Researcher: The target is the THUMP domain of a probable tRNA sulfurtransferase from Sulfurisphaera tokodaii: KGDFSKLSKVFGIASFSPADVISFSKLQDIVDFVKNKYAEKVKGKKFAIRVRRVGKHNFTSLDAAKVIGSSLYPYSSGVDLENPEIEIHVDIRQDYAYVYDKV

The starting antibody Fv, numbered sequentially along each chain, is: VH: EVQLVESGGGLVQPGGSLRLSCAASGFKFKFYQMNWVRQAPGKGLEWVGEIEAESSGGTTHYAESVKGRFTISRDDSKNSLYLQMNSLKTEDTAVYYCARVAVLFSGGLSPNQRKNPWGQGTTVTVSS VL: DIVMTQTPLSLSVTPGQPASISCKSSQSLTLTDNLILLNWVLQKPGQSPQRLIYEASNRDSGVPDRFSGSGSGTDFTLKISRVEAEDVGVYYCMQTLGPPTFGQGTKLEIK

Here is the predicted structure of the unmutated complex.
């Protein structure tokens, strides 16, 4: 989980959520979790997915962002990579991931 | 309008080095993965490598043919992409393109953010 | 590396007639769900490449509707319903499931 007290005091820093940590064996495990967590939160909002990936996988950060984005898009007002109203972060490691957002 | 402009090509001897630049404009460069693709004279297209957006860790990946010899970097403050080419070989002779990769699928992106623009290319000739 | 094989390597087409280009991959290009990591790229004479089709079947903005992409798994097709003079160039399929690779290219000419 991130340290929000330090981030909240920096000028220009948007609000961050605490990170959830999840285990996964396949990309769909991450997709299901993110969809469940964020479908309601993206309602009426433009969003972006930011994926960071470390490890050996059969998918890239962009692949993950595409699949996660596709799963959330029907609930949202659309995607905006440059000026999202909610920014969803997924930090993927070998077999676990951190999931959090920034508003 | 989205534009990518490569520069830095030229004639170099085998074993030499060259640095290519790609200037980006018309979009927020830092949010996009960027690629280098090359085309040898009379041949098809060959991917050289990529660098992810900083929000994705800024990691690089390379074609096997250039690993250890080529290095991709970016400077988001200058909207610039770079290709440092070392230990050049005659088979590296090509037109080198920089390209922005579309980041999302299913049409959720605006047409401008979905675009996959390529630059006009810069020519590298490696010859004795 | 994923091998992309295009056929034919060359087409000569009378204006107004259809054209069809096949692309086969050495492995499935479906990542998960229905996300298919296959693109079609056109390089017109003297120009840099430009993408026409993304995710197997979606036209990029500004691409005429006479272009259509189809296919799944390992077999993909680009069709031009009525070829026009401006369609000349070399067409490449490209995958992005693994490190990107291109087909050999199909040169389209007007006869």
């Amino acid at each position: 989980k991130g340290d929000f007290s330090k981030l909240s005091k920096v000028f220009g820093i948007a609000s961050f959520s605490p990170a959830d940590v999840i285990s996964f064996s396949k990309l769909q495990d991450i997709v299901d979790f993110v969809k469940n967590k964020y479908a309601e939160k993206v309602k009426g909002k433009k969003f972006a997915i930011r994926v960071r990936r470390v490890g050996k996988h059969n998918f890239t950060s962009l692949d993950a962002a595409k699949v996660i984005g596709s799963s959330l898009y029907p609930y949202s007002s659309g995607v905006d990579l440059e000026n999202p109203e909610i920014e969803i972060h997924v930090d993927i490691r070998q077999d676990y991931a951190y999931v959090y957002d920034k508003v | 309008e989205v534009q990518l402009v490569e520069s830095g090509g030229g004639l170099v001897q085998p074993g030499g080095s060259l640095r290519l630049s790609c200037a980006a404009s018309g979009f927020k460069f830092k949010f996009y993965q960027m690629n280098w693709v090359r085309q040898a004279p009379g041949k098809g297209l060959e991917w050289v490598g990529e660098i992810e957006a900083e929000s994705s860790g800024g990691t690089t990946h390379y074609a096997e043919s250039v690993k250890g010899r080529f290095t991709i970097s970016r400077d988001d403050s200058k909207n610039s992409l770079y290709l440092q080419m070392n230990s050049l070989k005659t088979e590296d002779t090509a037109v080198y393109y920089c390209a922005r990769v579309a980041v999302l699928f299913s049409g959720g992106l605006s047409p401008n953010q979905r675009k996959n623009p390529w630059g006009q290319g810069t020519t590298v000739t490696v010859s004795s | 590396d994923i091998v992309m094989t295009q056929t034919p390597l060359s087409l000569s087409v009378t204006p107004g007639q259809p054209a069809s280009i096949s692309c086969k991959s050495s492995q499935s290009l479906t990542l998960t769900d229905n996300l298919i990591l296959l693109n079609w790229v056109l390089q017109k004479p003297g120009q840099s490449p430009q993408r026409l089709i993304y995710e197997a079947s979606n036209r990029d903005s500004g691409v005429p509707d006479r272009f259509s992409g189809s296919g799944s798994g390992t077999d993909f097709t680009l069709k031009i319903s009525r070829v026009e003079a401006e369609d000349v160039g070399v067409y490449y399929c490209m995958q992005t499931l693994g490190p990107p690779t291109f087909g050999q290219g199909t040169k389209l000419e007007i006869k």

Modeller: All structures and binding changes here are computed predictions, not laboratory measurements.

Researcher: Heavy-chain Phe105, in CDR-H3, rests against Ser70 on a target helix. What is the net effect of F105L on binding?

Modeller: No net effect is predicted, so the starting design remains the parent sequence. Leucine meets target Gly69 and Ser70, while light-chain Leu35 loses contact with target Lys66. An aromatic ring seems dispensable here.

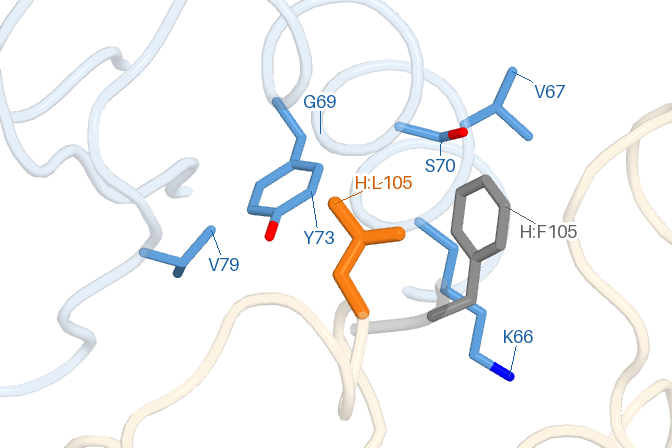
Heavy-chain F105L, with the old side chain gray, the new one orange, and target residues including Gly69 and Ser70 blue. Dashes in these pictures mark polar contacts in a single prediction; only those that persist from model to model count as bonds in the text.

Researcher: Heavy-chain Gly57, in CDR-H2, grazes target Arg52. Which binds more strongly, G57F or the parent sequence?

Modeller: Neither; they look equivalent in the prediction, and glycine stays. The ring lies against Arg52, but the added contact brings no evident benefit.

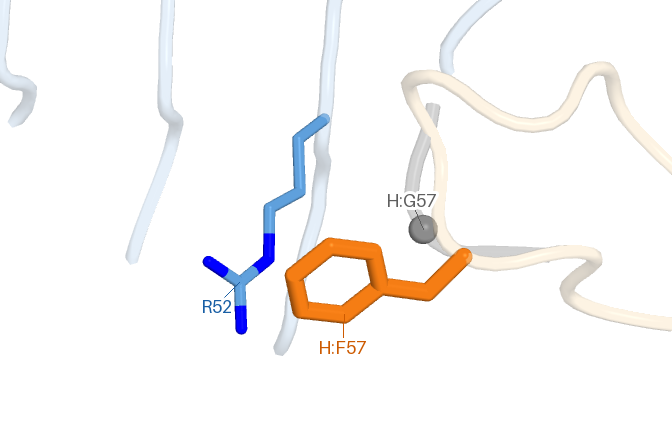
Heavy-chain G57F beside target Arg52.

Researcher: Heavy-chain Val103, in CDR-H3, sits against target Leu81. Does V103T enhance binding?

Modeller: Yes, predicted binding is enhanced, and this mutant becomes the parent sequence. Threonine only brushes target Leu62, Ala65 and Leu81, so the contacts don't explain the gain. It swaps a methyl for a hydroxyl at similar size, which might suit a partly exposed position.

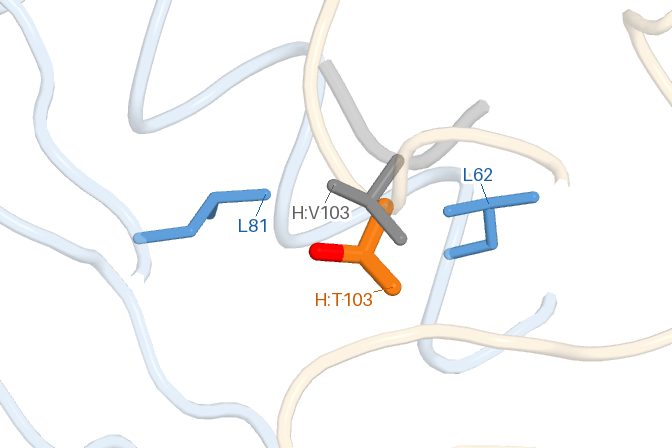
Heavy-chain V103T with target Leu62 and Leu81.

Researcher: Heavy-chain Lys28, in CDR-H1, lies against target Glu82, hydrogen-bonds to it through its own backbone, and also bonds to target Asn83. What does K28Y do overall?

Modeller: It gives a net loss in predicted binding, so lysine stays. Tyrosine keeps the Glu82 interactions, and heavy-chain Gln113 gains contact with that residue, but the hydrogen bond to Asn83 disappears. A rigid ring probably cannot reach that partner as flexible lysine does.

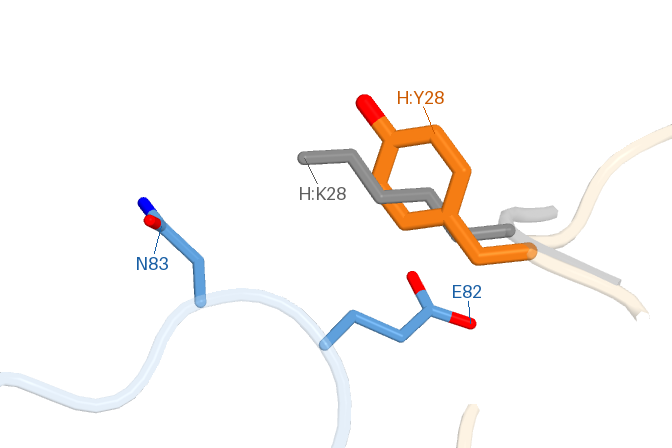
Heavy-chain K28Y with target Glu82 and Asn83.

Researcher: Heavy-chain Gln113, in CDR-H3, hydrogen-bonds to Asp80 and the Leu81 backbone in the same target loop. How does Q113Y rank against the parent sequence?

Modeller: The parent sequence is predicted to bind more strongly and is kept. Tyrosine lies along target Asp80, Leu81 and Glu82 and still bonds to Asp80, but its backbone partner becomes Glu82. Heavy-chain Leu104 also comes away from target Ala65, Val79 and Leu81. Accommodating the ring may disturb the rest of CDR-H3.

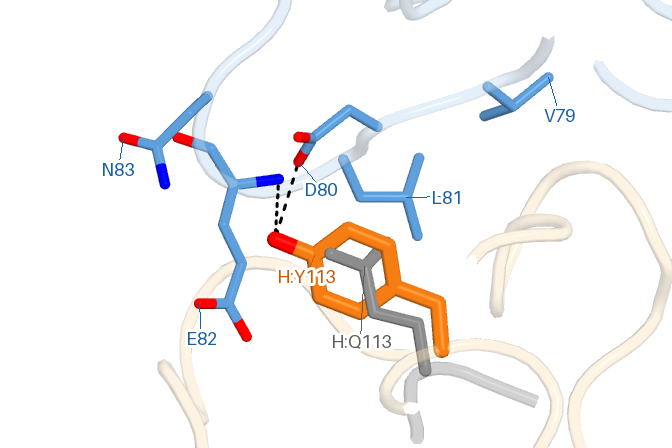
Heavy-chain Q113Y beside the target stretch from Val79 to Asn83.

Researcher: Heavy-chain Phe27, in CDR-H1, makes only glancing contact with target Glu82. Is binding improved by F27V?

Modeller: No, modelled binding is diminished, and phenylalanine stays. Valine skims Glu82 too, but the backbone of heavy-chain Lys28 loses its hydrogen bond there, and heavy-chain Ser55 parts from target Arg50. The large ring probably supports the loop shape that positions other residues.

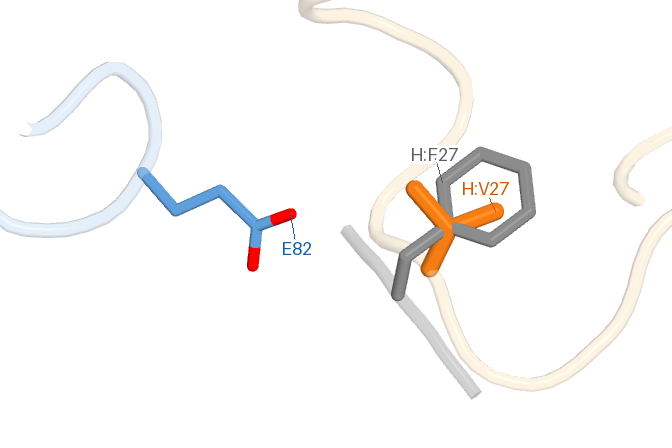
Heavy-chain F27V near target Glu82.

Researcher: Back at heavy-chain Gln113, with its bonds to target Asp80 and Leu81, what is the net effect of Q113H?

Modeller: A net loss in computed binding, so glutamine is retained. Histidine finds no stable contact, and heavy-chain Leu104 loses target Ala65 and Leu81. New contacts from heavy-chain Glu52 to target Ser61 and Leu62 apparently don't compensate. Histidine can hydrogen-bond, but it seems to lack the necessary reach or geometry.

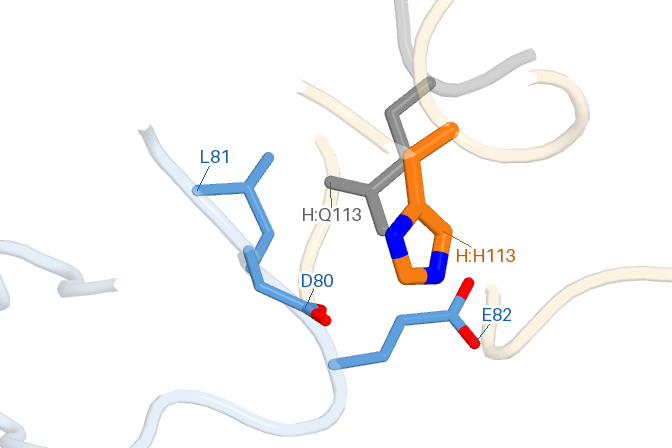
Heavy-chain Q113H with target Asp80, Leu81 and Glu82.

Researcher: Heavy-chain Phe31, in CDR-H1, covers target Arg50, Leu81 and Glu82. Which is stronger, F31Y or the parent sequence?

Modeller: Their predicted binding is about equal, so the mutation is not kept. Tyrosine retains Arg50 and Glu82, though not Leu81. The shared ring probably does the useful work, with the hydroxyl adding little.

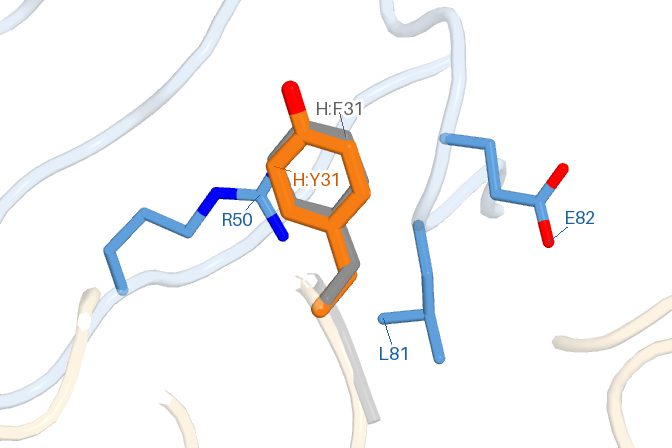
Heavy-chain F31Y with target Arg50, Leu81 and Glu82.

Researcher: Its neighbour, heavy-chain Tyr32, presses against target Leu81 and Glu82 and hydrogen-bonds to the latter. Does Y32S enhance binding?

Modeller: No, predicted binding is greatly diminished, and tyrosine stays. The mutant cannot be placed reliably on the target, so its contacts are unknown. Serine keeps a hydroxyl but has neither the ring's surface nor its reach, which suggests that tyrosine anchors this region.

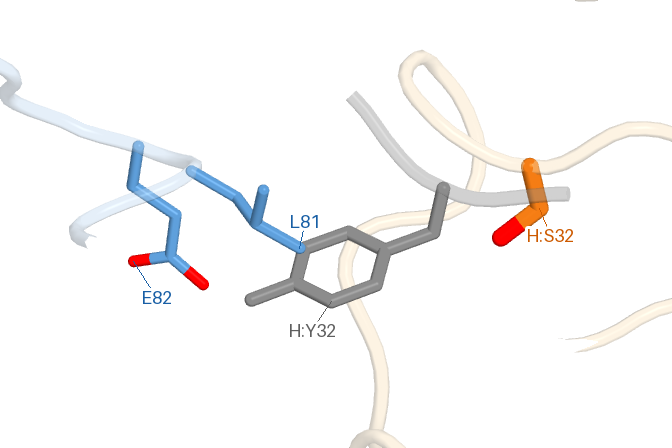
Heavy-chain Y32S with target Leu81 and Glu82.

Researcher: Light-chain Leu37, in CDR-L1, touches Lys66 on the target helix. What is the overall effect of L37E?

Modeller: A net gain in predicted binding, so it joins heavy-chain V103T in the parent sequence. Glutamate still lies against Lys66 and adds a salt bridge to it. That charge pairing likely outweighs the loss of a backbone hydrogen bond from heavy-chain Glu54 to target Arg52, and of contact between heavy-chain Leu104 and target Leu81.

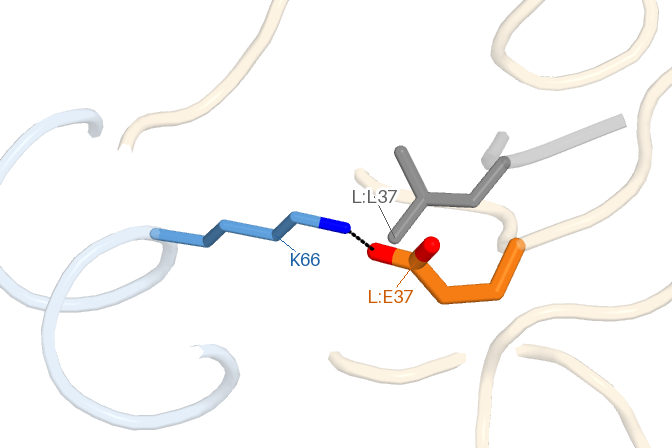
Light-chain L37E beside target Lys66.

Researcher: Light-chain Leu97, in CDR-L3, just reaches target Asp63. How does L97V compare with the parent sequence?

Modeller: They are predicted to bind about equally, and leucine stays. Valine only grazes target Thr60 and Asp63. Other contacts shuffle: light-chain Thr32 gains a hydrogen bond to target Gln28, for example, while light-chain Leu31 leaves target Lys66. The position seems peripheral enough to accept either side chain.

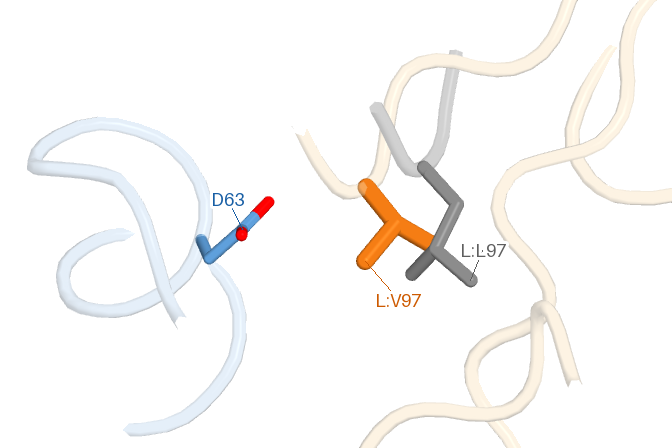
Light-chain L97V near target Asp63.

Researcher: Heavy-chain Leu109, in CDR-H3, nestles against target Val79. Is binding strengthened by L109Y?

Modeller: No, it is expected to weaken, so leucine is kept. Tyrosine makes no lasting contact, and the antibody shifts on the target. Contacts form elsewhere, but heavy-chain Gln113 loses its hold on target Leu81, and light-chain Leu31 leaves target Asp63. The longer, more polar side chain probably fits this hydrophobic spot poorly.

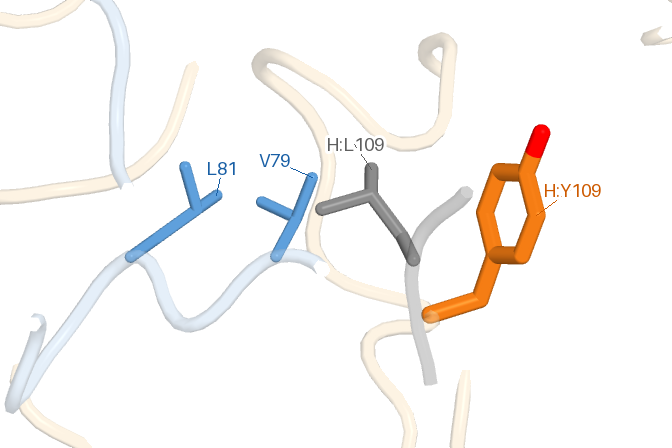
Heavy-chain L109Y with target Val79 and Leu81.

Researcher: In the current parent sequence, heavy-chain Gln113 bonds to target Asp80 and the Leu81 backbone, and lies against Leu81 and Glu82. What is the net effect of Q113Y in this background?

Modeller: A net loss is predicted, and glutamine stays. Tyrosine keeps only the Glu82 contact, without hydrogen bonds, and the antibody changes position. Despite new contacts elsewhere, heavy-chain Leu109 leaves target Val79, and light-chain Leu31 leaves target Asp63 and Val67. Each replacement of this glutamine loses the bond to the Leu81 backbone, suggesting that it matters.

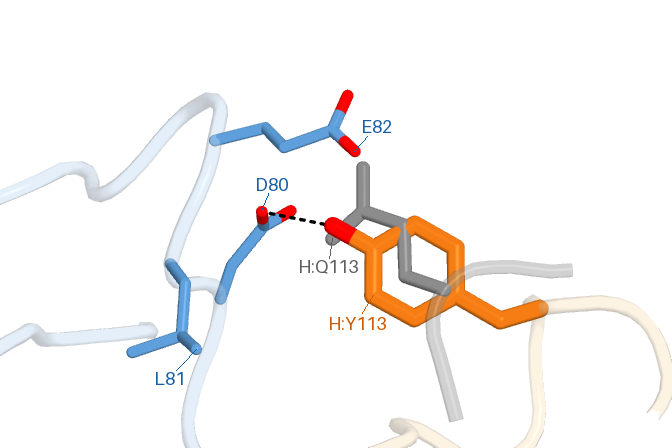
Heavy-chain Q113Y with target Asp80, Leu81 and Glu82, the old binder superimposed on the new pose.

Researcher: Heavy-chain Lys28 engages target Glu82 and Asn83. Which binds more strongly, K28R or the parent sequence?

Modeller: Neither, by the prediction, so lysine remains. Arginine preserves those interactions and adds a hydrogen bond to the Glu82 backbone, while heavy-chain Leu104 picks up target Ala48 and Leu81. Set beside the tyrosine mutant, this suggests that a flexible, positive side chain reaching Asn83 is sufficient.

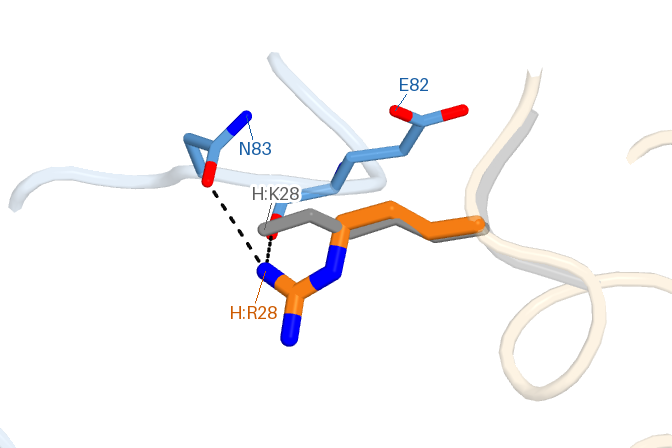
Heavy-chain K28R with target Glu82 and Asn83.

Researcher: Heavy-chain Leu104, in CDR-H3, contacts target Ile49, Ala65 and Val79. Does L104G enhance binding?

Modeller: Yes, modelled binding is enhanced, and the mutation is carried forward. Glycine only skims target Leu62, Lys66 and Leu81. Light-chain Leu35 trades target Ser70 for Val67, and light-chain Leu31 and Glu37 stop packing against target Lys66. Glu37 keeps its salt bridge but comes near the like-charged target Asp63. These contacts don't readily explain the gain; removing bulk or freeing the backbone may let CDR-H3 settle with less strain.

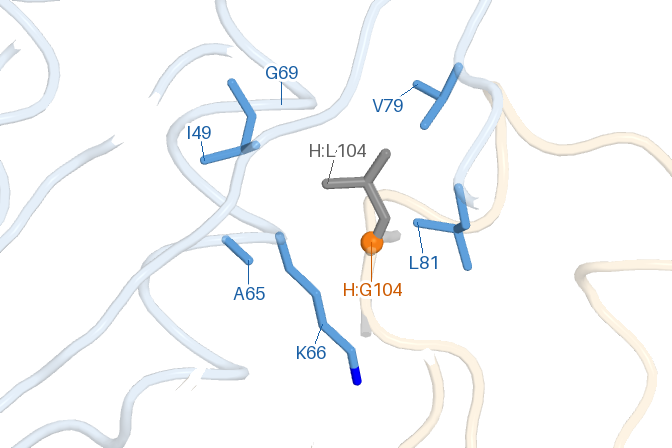
Heavy-chain L104G with target residues including Ile49, Ala65, Lys66 and Val79.

Researcher: Which design is best overall?

Modeller: The one combining heavy-chain V103T and L104G with light-chain L37E. It is predicted to bind far better than the starting design, and its interface is modelled with confidence: VH: EVQLVESGGGLVQPGGSLRLSCAASGFKFKFYQMNWVRQAPGKGLEWVGEIEAESSGGTTHYAESVKGRFTISRDDSKNSLYLQMNSLKTEDTAVYYCARVATGFSGGLSPNQRKNPWGQGTTVTVSS VL: DIVMTQTPLSLSVTPGQPASISCKSSQSLTLTDNLIELNWVLQKPGQSPQRLIYEASNRDSGVPDRFSGSGSGTDFTLKISRVEAEDVGVYYCMQTLGPPTFGQGTKLEIK

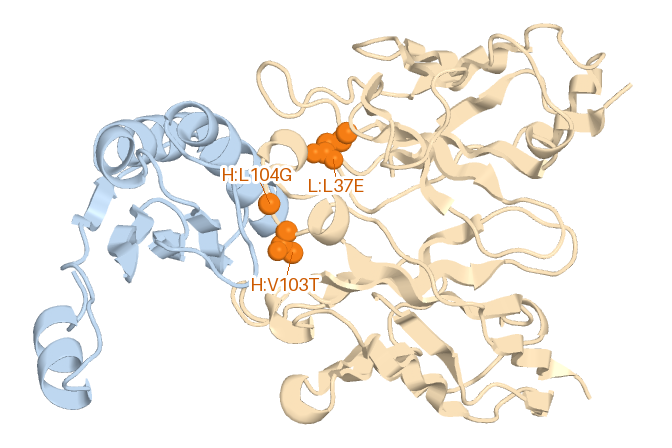
The whole final complex, with the target pale blue, the binder pale orange, and side chains that differ from the start as orange spheres.

Researcher: What does this target want from a binder?

Modeller: The predictions favor a precise hold on the target loop from Val79 to Asn83. On the heavy chain, that means tyrosine at 32 for packing and hydrogen bonding, glutamine at 113 to reach the target backbone, leucine at 109 for hydrophobic contact, and lysine or arginine at 28. Heavy-chain Gly108 adds a backbone-to-backbone bond with target Val79, and either phenylalanine or tyrosine serves at heavy-chain 31.

Along the target helix, they favor glutamate at light-chain 37 opposite target Lys66, with light-chain Leu31 and Leu35 against target Val67. Nearby on the heavy chain, they prefer threonine at 103 and glycine at 104, and accept phenylalanine or leucine at 105.

They argue against shrinking heavy-chain Tyr32 or the supporting Phe27, and against the rings tried at heavy-chain 28, 109 and 113. Extra contact alone does not reliably improve predicted binding, so keep the hydrogen bonds to the target loop intact and judge each mutation by its effect on its neighbours too.